User: The target is a tetratricopeptide repeat protein from Gammaproteobacteria, possibly just one domain of it: MSISTRTMLRLSLVGLLFLGACASSDGARKGAGSAQTMTRENAIRDVRVDTDEQEVAQLWDAAERARRENNDSVALRILYEALEIDPQSPILWSRSAEIQLDNEQPAQAENFAMRSNSFAKDNRALLHRNWMIIEHARNQRGDLLGVRSAHKKVQEYQAR

The starting design is a 64-residue minibinder: MSEFERAVEELLKMAEEIEEKLKEKGLPASREKRREAIKRYLRDNGGSFDVASAKLFILGVIAS

The predicted pose of the binder on its target:
């Protein structure tokens, strides 16, 4: 039984807020709370990262709005813009995979989910979701051996 | 030139533009095997392509 796209979106949003909930507001304050030399270097780096994170967050929100309006082509364009800023974001690649799965583009959905996995590190919740996408994409293509292989990975990350 | 080969050339031009944008931002960009990847993309997606989907595919091939 796969989780519905809307349910996965709500779980992803909660996870995204947990992972980056204070990043935009913390950059300058973290710099103020550390050793002065380290604070200056961190403050400069944090300002640049914070600006990119704010732009990506705004693009993410815009892509989500486009998807709710059934404008998947627009959503993919916006996600491309976000990925130009942060091409190693596993969340952006995973969302692009979900959209392509819904659009019956299983080769692209699998490709994007595998790309997301290559950046996911030890984010087990995201790896679990990506392997579910890959499993579904392989099923759409009729790759039955690949479905079994993907299901084993889904079980591996679900148990934790 | 066939429609397929025109689409390949169009996607290769798009890939050049994406690579230049990545280089301007100081991000890694790989050019290996992009012609064969583009040909496979067109065969898998039925000969027509959505521009956003194509750009995402190309970005994934080029960005490390």
């Amino acid at each position: 039984m796969s989780i519905s796209t809307r349910t996965m979106l709500r779980l992803s949003l909660v996870g995204l807020l947990f992972l980056g909930a204070c990043a935009s507001s913390d950059g300058a304050r973290k710099g103020a709370g550390s050793a002065q030399t380290m604070t200056r270097e961190n403050a400069i780096r944090d300002v640049r990262v914070d600006t990119d994170e704010q732009e990506v967050a705004q693009l993410w929100d815009a892509a989500e709005r486009a998807r709710r309006e059934n404008n998947d082509s627009v959503a993919l364009r916006i996600l491309y813009e976000a990925l130009e800023i942060d091409p190693q974001s596993p969340i952006l690649w995973s969302r692009s995979a979900e959209i392509q799965l819904d659009n019956e583009q299983p080769a692209q959905a699998e490709n994007f989910a595998m790309r997301s996995n290559s950046f996911a590190k030890d984010n087990r919740a995201l790896l679990h979701r990506n392997w579910m996408i890959i499993e579904h994409a392989r099923n759409q293509r009729g790759d039955l051996l690949g479905v079994r292989s993907a299901h084993k990975k889904v079980q591996e990350y679900q148990a934790r | 030139m066939s429609e397929f080969e025109r689409a390949v050339e169009e996607l290769l031009k798009m890939a050049e533009e994406i690579e230049e944008k990545l280089k301007e931002k100081g991000l890694p960009a790989s050019r290996e095997k992009r012609r064969e990847a583009i040909k496979r993309y067109l065969r898998d997606n039925g000969g027509s392509f959505d521009v956003a989907s194509a750009k995402l595919f190309i970005l994934g091939v080029i960005a490390s």

Where do the two meet?

Reply: All structures and binding outcomes here come from computation, not measurement. The binder's third helix lies across a mostly helical target surface, with its Ala52, Lys55, Leu56 and Leu59 against a patch formed by target Leu76, Arg77, Tyr80, Leu83, Trp93 and Phe112. From the binder's first helix, Ile18 meets target Tyr80 and Lys21 forms a salt bridge with target Glu84. Each trial mutates the template, meaning the best binder so far.

User: Is K25V harmful or helpful to the complex?

Reply: Very harmful, by prediction. Lys25, in the binder's first helix, only grazes target Glu84 and Ile85, yet with valine no reliable pose emerges. Lysine's reach and positive charge may suit the acidic Glu84.

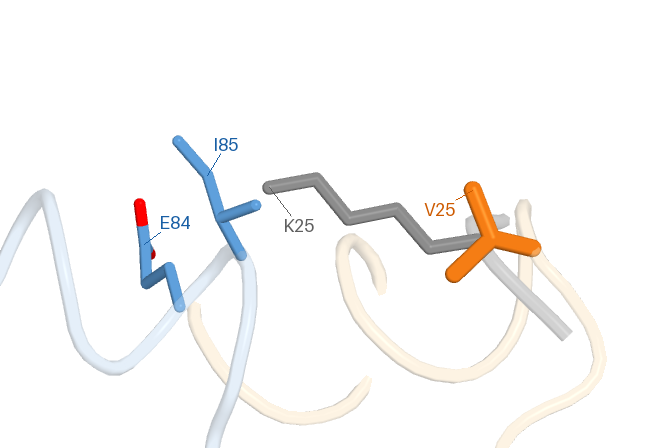
K25V overlaid on the earlier pose near target Glu84 and Ile85, with the old side chain gray, the new one orange and target residues blue. Here and below, any dashes link polar atoms that lie close in one sampled model; the text goes by what most predictions agree on, which may be fewer bonds.

User: What's the binding verdict on L59T?

Reply: Unfavorable, with much weaker predicted binding. Leu59, in the third helix, rests against target Tyr80, Leu83 and Trp93. The threonine variant has no dependable placement, probably because a short, polar side chain cannot fill this hydrophobic spot.

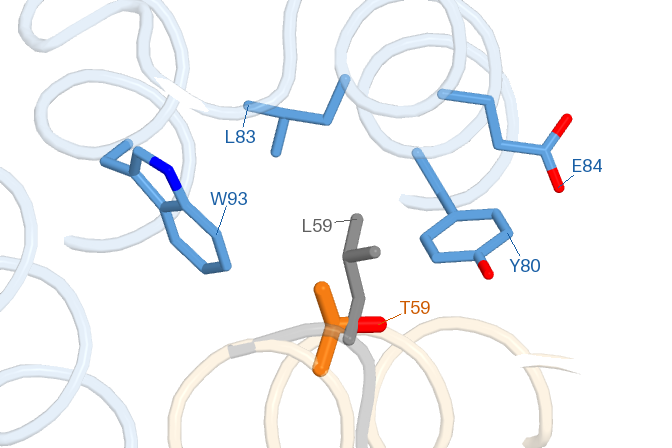
L59T with target Tyr80, Leu83, Glu84 and Trp93.

User: Does A63V retain, exceed or fall short of the template's binding?

Reply: It is predicted to exceed it by far. Ala63, near the end of the third helix, makes a backbone hydrogen bond to target Arg115. Valine instead settles against target Pro87, and its extra methyl groups plausibly cover that nonpolar ring. A63V joins the template.

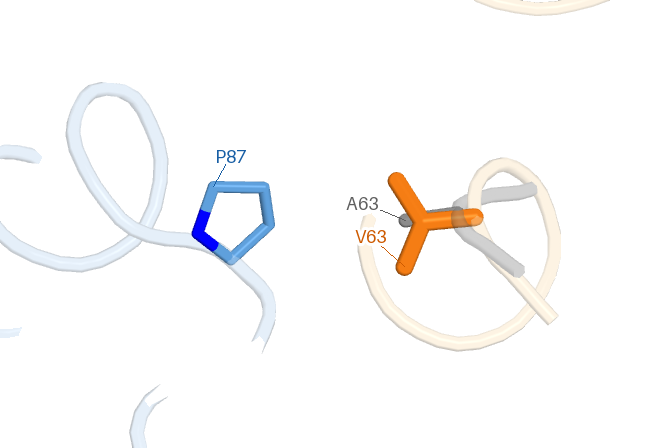
A63V beside target Pro87.

User: Does L59Y leave binding better or worse?

Reply: Far worse, as modelled. Leucine's fit against target Tyr80, Leu83 and Trp93 gives way to an uncertain pose. With both a smaller and a larger polar replacement faring badly, the spot appears to need leucine's size and hydrophobicity.

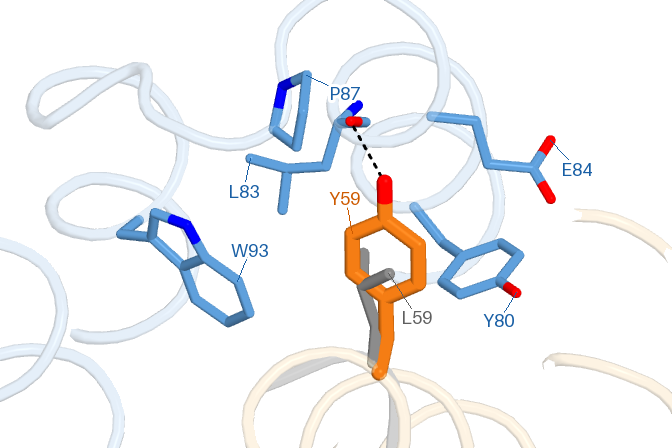
L59Y with target Tyr80, Leu83, Glu84, Pro87 and Trp93.

User: What does K25S do to affinity?

Reply: It lowers the predicted affinity. Serine keeps none of lysine's light contact with target Glu84 and Ile85, presumably being too short. Binder Ala52 also loses its hold on target Arg77.

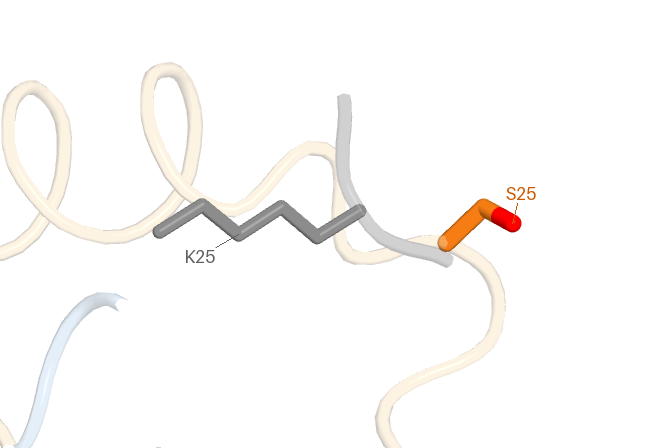
K25S, with the old binder overlaid on the new pose and no target residue close enough to show.

User: Does K55V help or harm the complex?

Reply: It is expected to harm it greatly. Lysine and valine both lie against target Tyr80 from the third helix, so the contacts alone don't explain the drop. Lysine's long chain may cover the ring better.

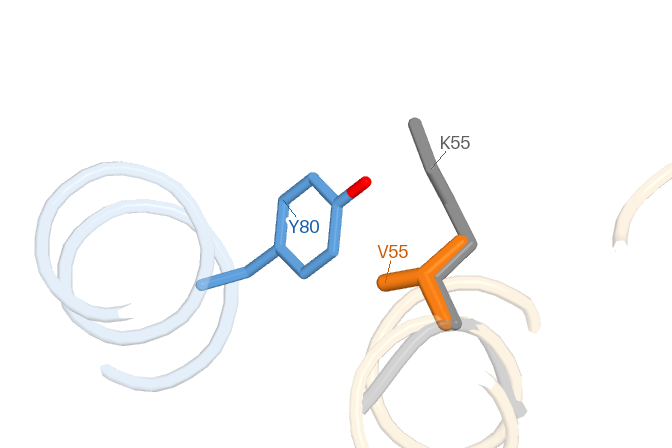
K55V beside target Tyr80, with the old binder overlaid on the new pose.

User: What's the verdict on E19Q?

Reply: Strongly unfavorable for computed binding. Neither side chain at this first-helix position keeps contact with the target. Elsewhere, binder Phe57 gains packing on target Gln108 and Asn111, while binder Tyr41 leaves Gln108. The lost charge may act indirectly, but the cause is unclear.

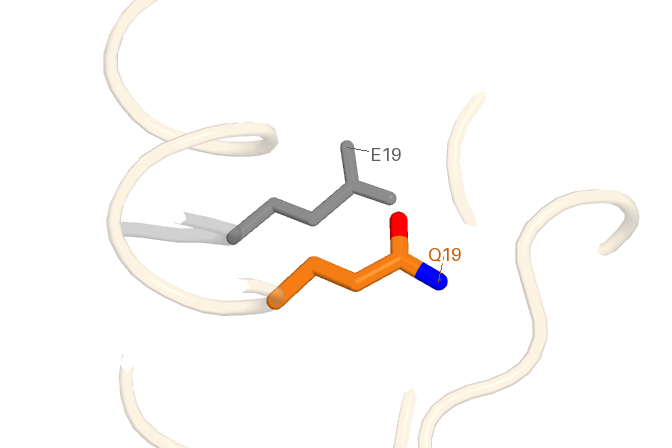
E19Q, with no target residue close enough to show.

User: Does A52V match the template, beat it or fall short?

Reply: It falls short in the prediction. Early in the third helix, valine meets target Leu76 and Arg77 just as alanine does. Binder Val63 gains target Phe119 and binder Tyr41 loses target Gln108, an exchange that offers no clear explanation.

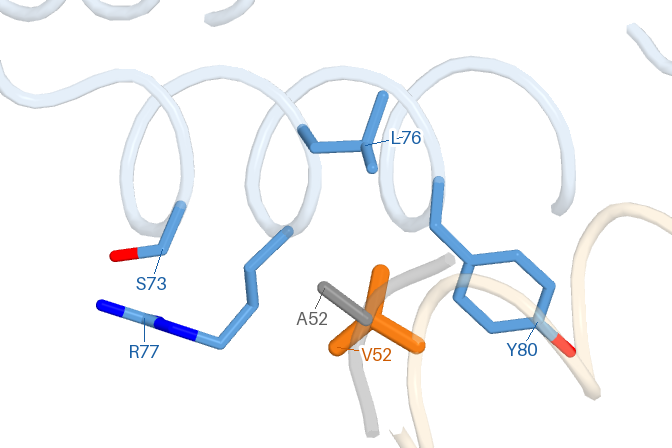
A52V with target Ser73, Leu76, Arg77 and Tyr80.

User: Is binding better or worse with A52D?

Reply: Neither; predicted binding looks about equal. Aspartate gives up target Leu76 but stays against Arg77 and forms a salt bridge with it, while binder Val63 picks up target Phe119. The gains may simply offset the lost hydrophobic contact. The template keeps alanine.

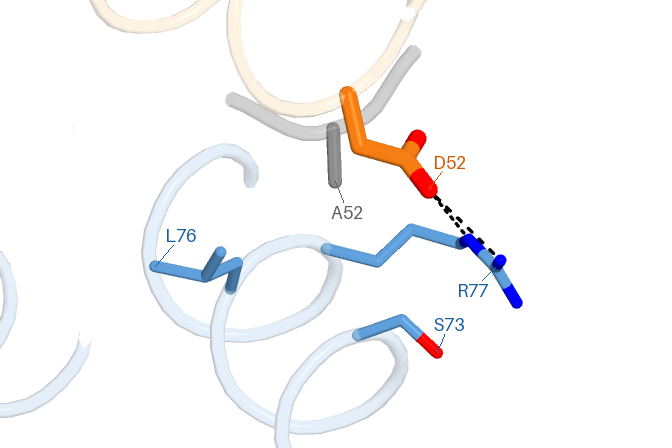
A52D with target Ser73, Leu76 and Arg77.

User: How does L22E affect affinity?

Reply: Modelled affinity drops sharply. Leu22, in the first helix, brushes target Glu84, whereas glutamate makes no lasting contact. The two acids might repel, or the binder's own helix packing might need the leucine.

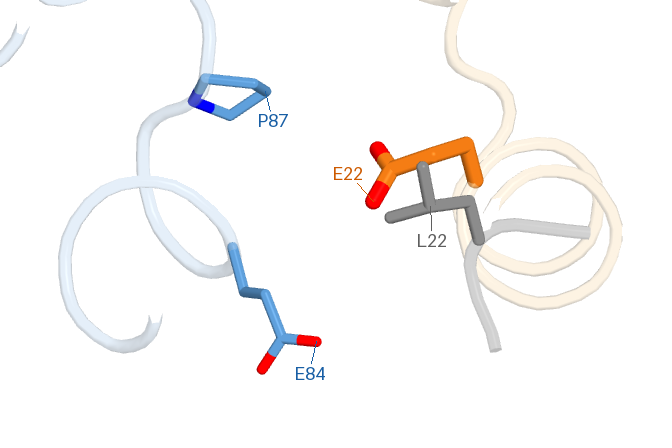
L22E near target Glu84 and Pro87.

User: Is S53F helpful or harmful?

Reply: Harmful, according to the prediction. Ser53, in the third helix, lightly touches target Leu76, Gln100 and Phe112. Phenylalanine presses on Leu76 alone, and may be too bulky and nonpolar for a place beside Gln100.

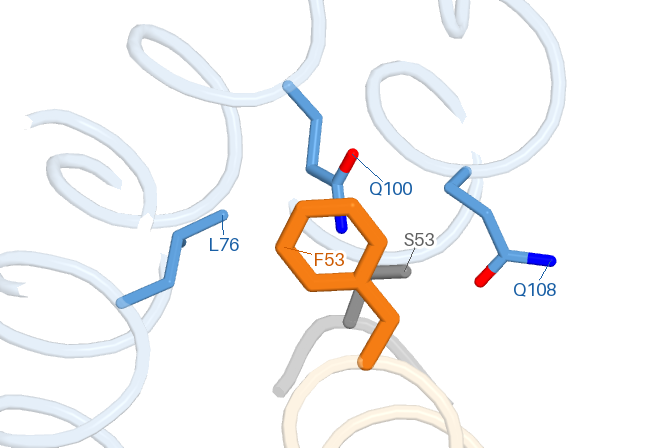
S53F with target Leu76, Gln100 and Gln108.

User: What's the binding verdict on K25G?

Reply: Unfavorable, with weaker binding expected. Without a side chain, the position no longer reaches target Glu84 or Ile85. Glycine can also loosen a helix.

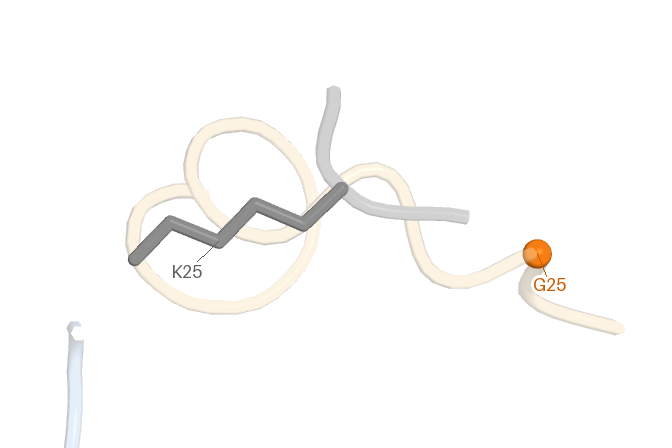
K25G, with the old binder overlaid on the new pose and no target residue close enough to show.

User: Does I18M retain, exceed or fall short of the template's binding?

Reply: It is computed to fall far short. Methionine sits against target Tyr80 as isoleucine does, so the contacts leave this unexplained. Isoleucine's compact, branched shape may hold the first helix in place better.

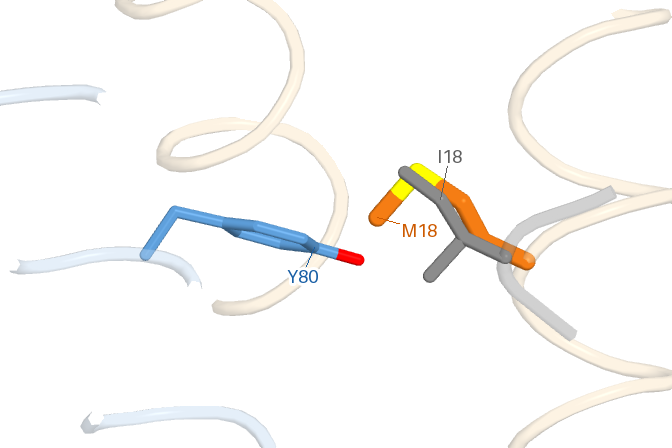
I18M beside target Tyr80.

User: Does F57L leave binding better or worse?

Reply: Neither; it is modelled as about the same. From the third helix, both side chains just skim target Gln108, Asn111 and Phe112, suggesting that the aromatic ring adds little. The template stays as it is.

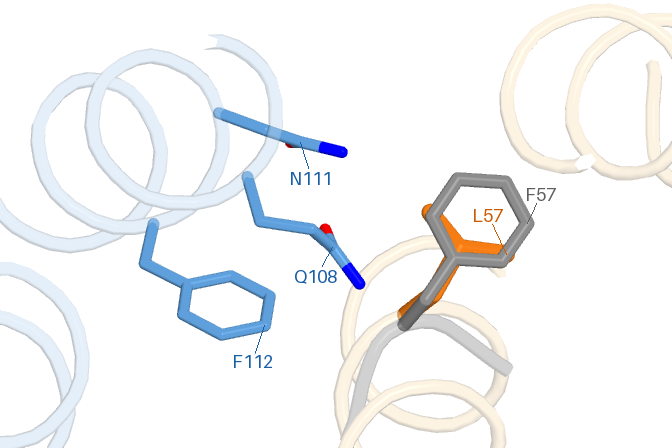
F57L with target Gln108, Asn111 and Phe112.

User: What does I18Y do to affinity?

Reply: It greatly lowers the predicted affinity. Isoleucine rests on target Tyr80, but the tyrosine variant finds no convincing pose. Its ring may be too large, which would fit a need for a compact shape here.

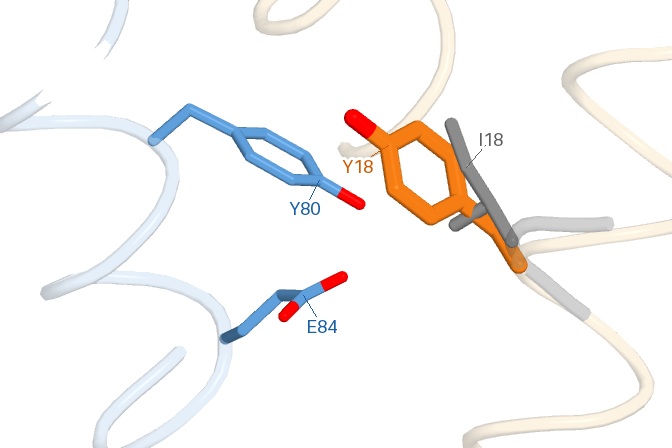
I18Y overlaid on the earlier pose near target Tyr80 and Glu84.

User: Is F57V harmful or helpful?

Reply: Helpful, by prediction. Where phenylalanine skims target Gln108, Asn111 and Phe112, valine sits firmly against Phe112, and binder Val63 gains target Phe119. Being shorter than phenylalanine or leucine, it may let the helix seat more snugly. The template now carries F57V/A63V.

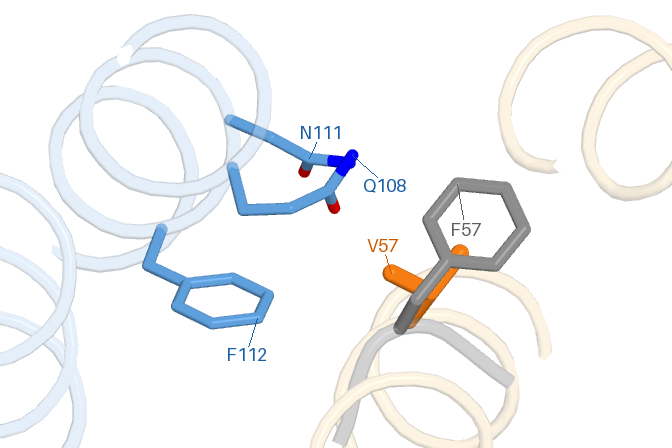
F57V with target Gln108, Asn111 and Phe112.

User: What's the verdict on K25W?

Reply: Unfavorable, with weaker computed binding. Lysine only grazes target Glu84 and Ile85, while tryptophan lies against Leu83, Glu84, Pro87 and Trp93, but the pose shifts. Binder Tyr41 gains target Gln105, and binder Asp50 and Ala52 gain target Ser73. Meanwhile binder Ile18, Lys21 and Leu27 lose their packing on target Tyr80, Glu84 and Pro87, respectively. The ring seems to displace more than it contributes, and like the other replacements it lacks lysine's charge.

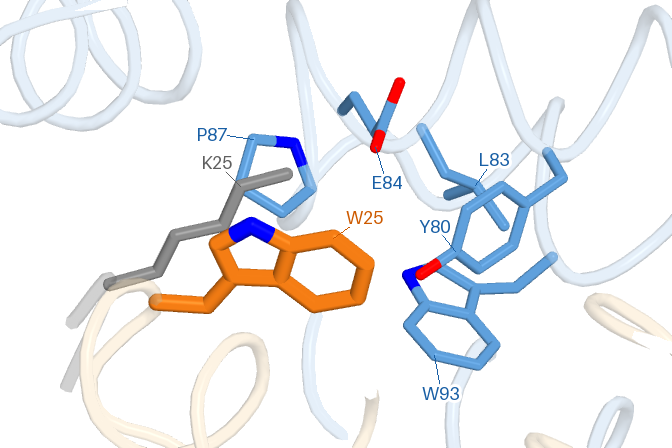
K25W with target Tyr80, Leu83, Glu84, Pro87 and Trp93, the old binder overlaid on the new pose.

User: Does A52I match the template, beat it or fall short?

Reply: It is predicted to beat it. Isoleucine meets target Leu76 and Arg77, as alanine does, although binder Ile18 and Lys21 lose their packing on target Tyr80 and Glu84. It may cover Leu76 and the nonpolar part of Arg77 more fully. Size alone is a doubtful explanation, since valine does worse than alanine, albeit on an earlier template. A52I is carried forward.

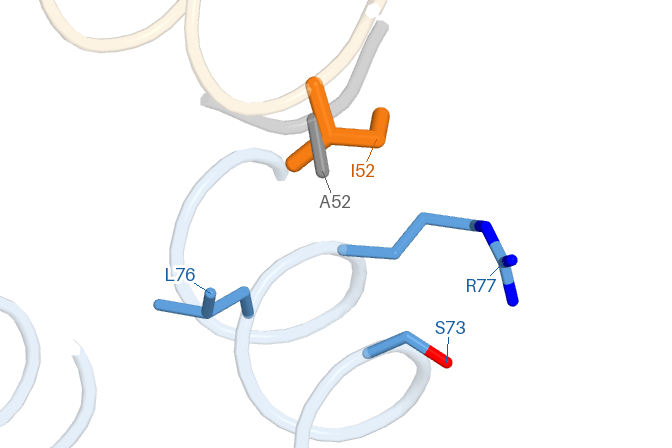
A52I with target Ser73, Leu76 and Arg77.

User: Which design is best overall?

Reply: The one carrying A52I/F57V/A63V, which has a confidently modelled interface and is predicted to bind far better than the start: MSEFERAVEELLKMAEEIEEKLKEKGLPASREKRREAIKRYLRDNGGSFDVISAKLVILGVIVS

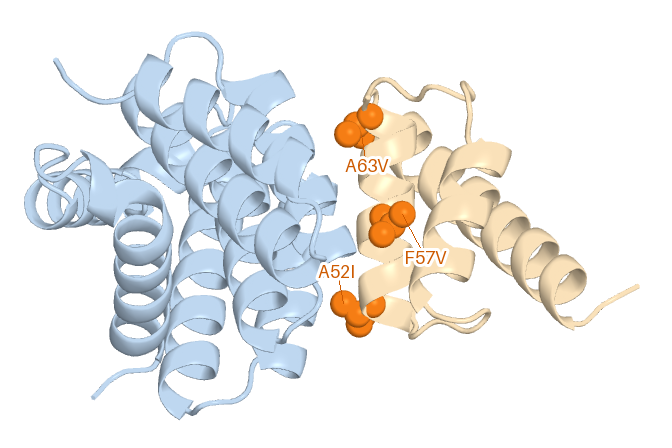
The final complex, with the target pale blue, the binder pale orange and the side chains that differ from the start as orange spheres.

User: What does this target want from a binder?

Reply: The predictions favor a helix presenting well-fitted aliphatic side chains. At its center, binder Leu59 meets target Tyr80, Leu83 and Trp93, with binder Lys55 also on Tyr80 and Leu56 on Tyr80 and Phe112. Along the same helix, they favor isoleucine at 52 for target Leu76 and Arg77, valine at 57 for Phe112, and valine at 63 for Pro87 and Phe119. Binder Gly60 adds a backbone hydrogen bond to target Arg115.

At the edge, lysines suit target Glu84: in the final model, binder Lys21 forms a salt bridge with it and Lys25 hydrogen-bonds to its backbone.

The predictions argue against large aromatics at binder positions 18, 25, 53 and 59, a small polar residue at 59, an acid at 22, and replacing the lysines at 25 and 55. They also favor keeping Ile18 and Glu19, a reminder that a residue with little or no target contact is not necessarily free to change.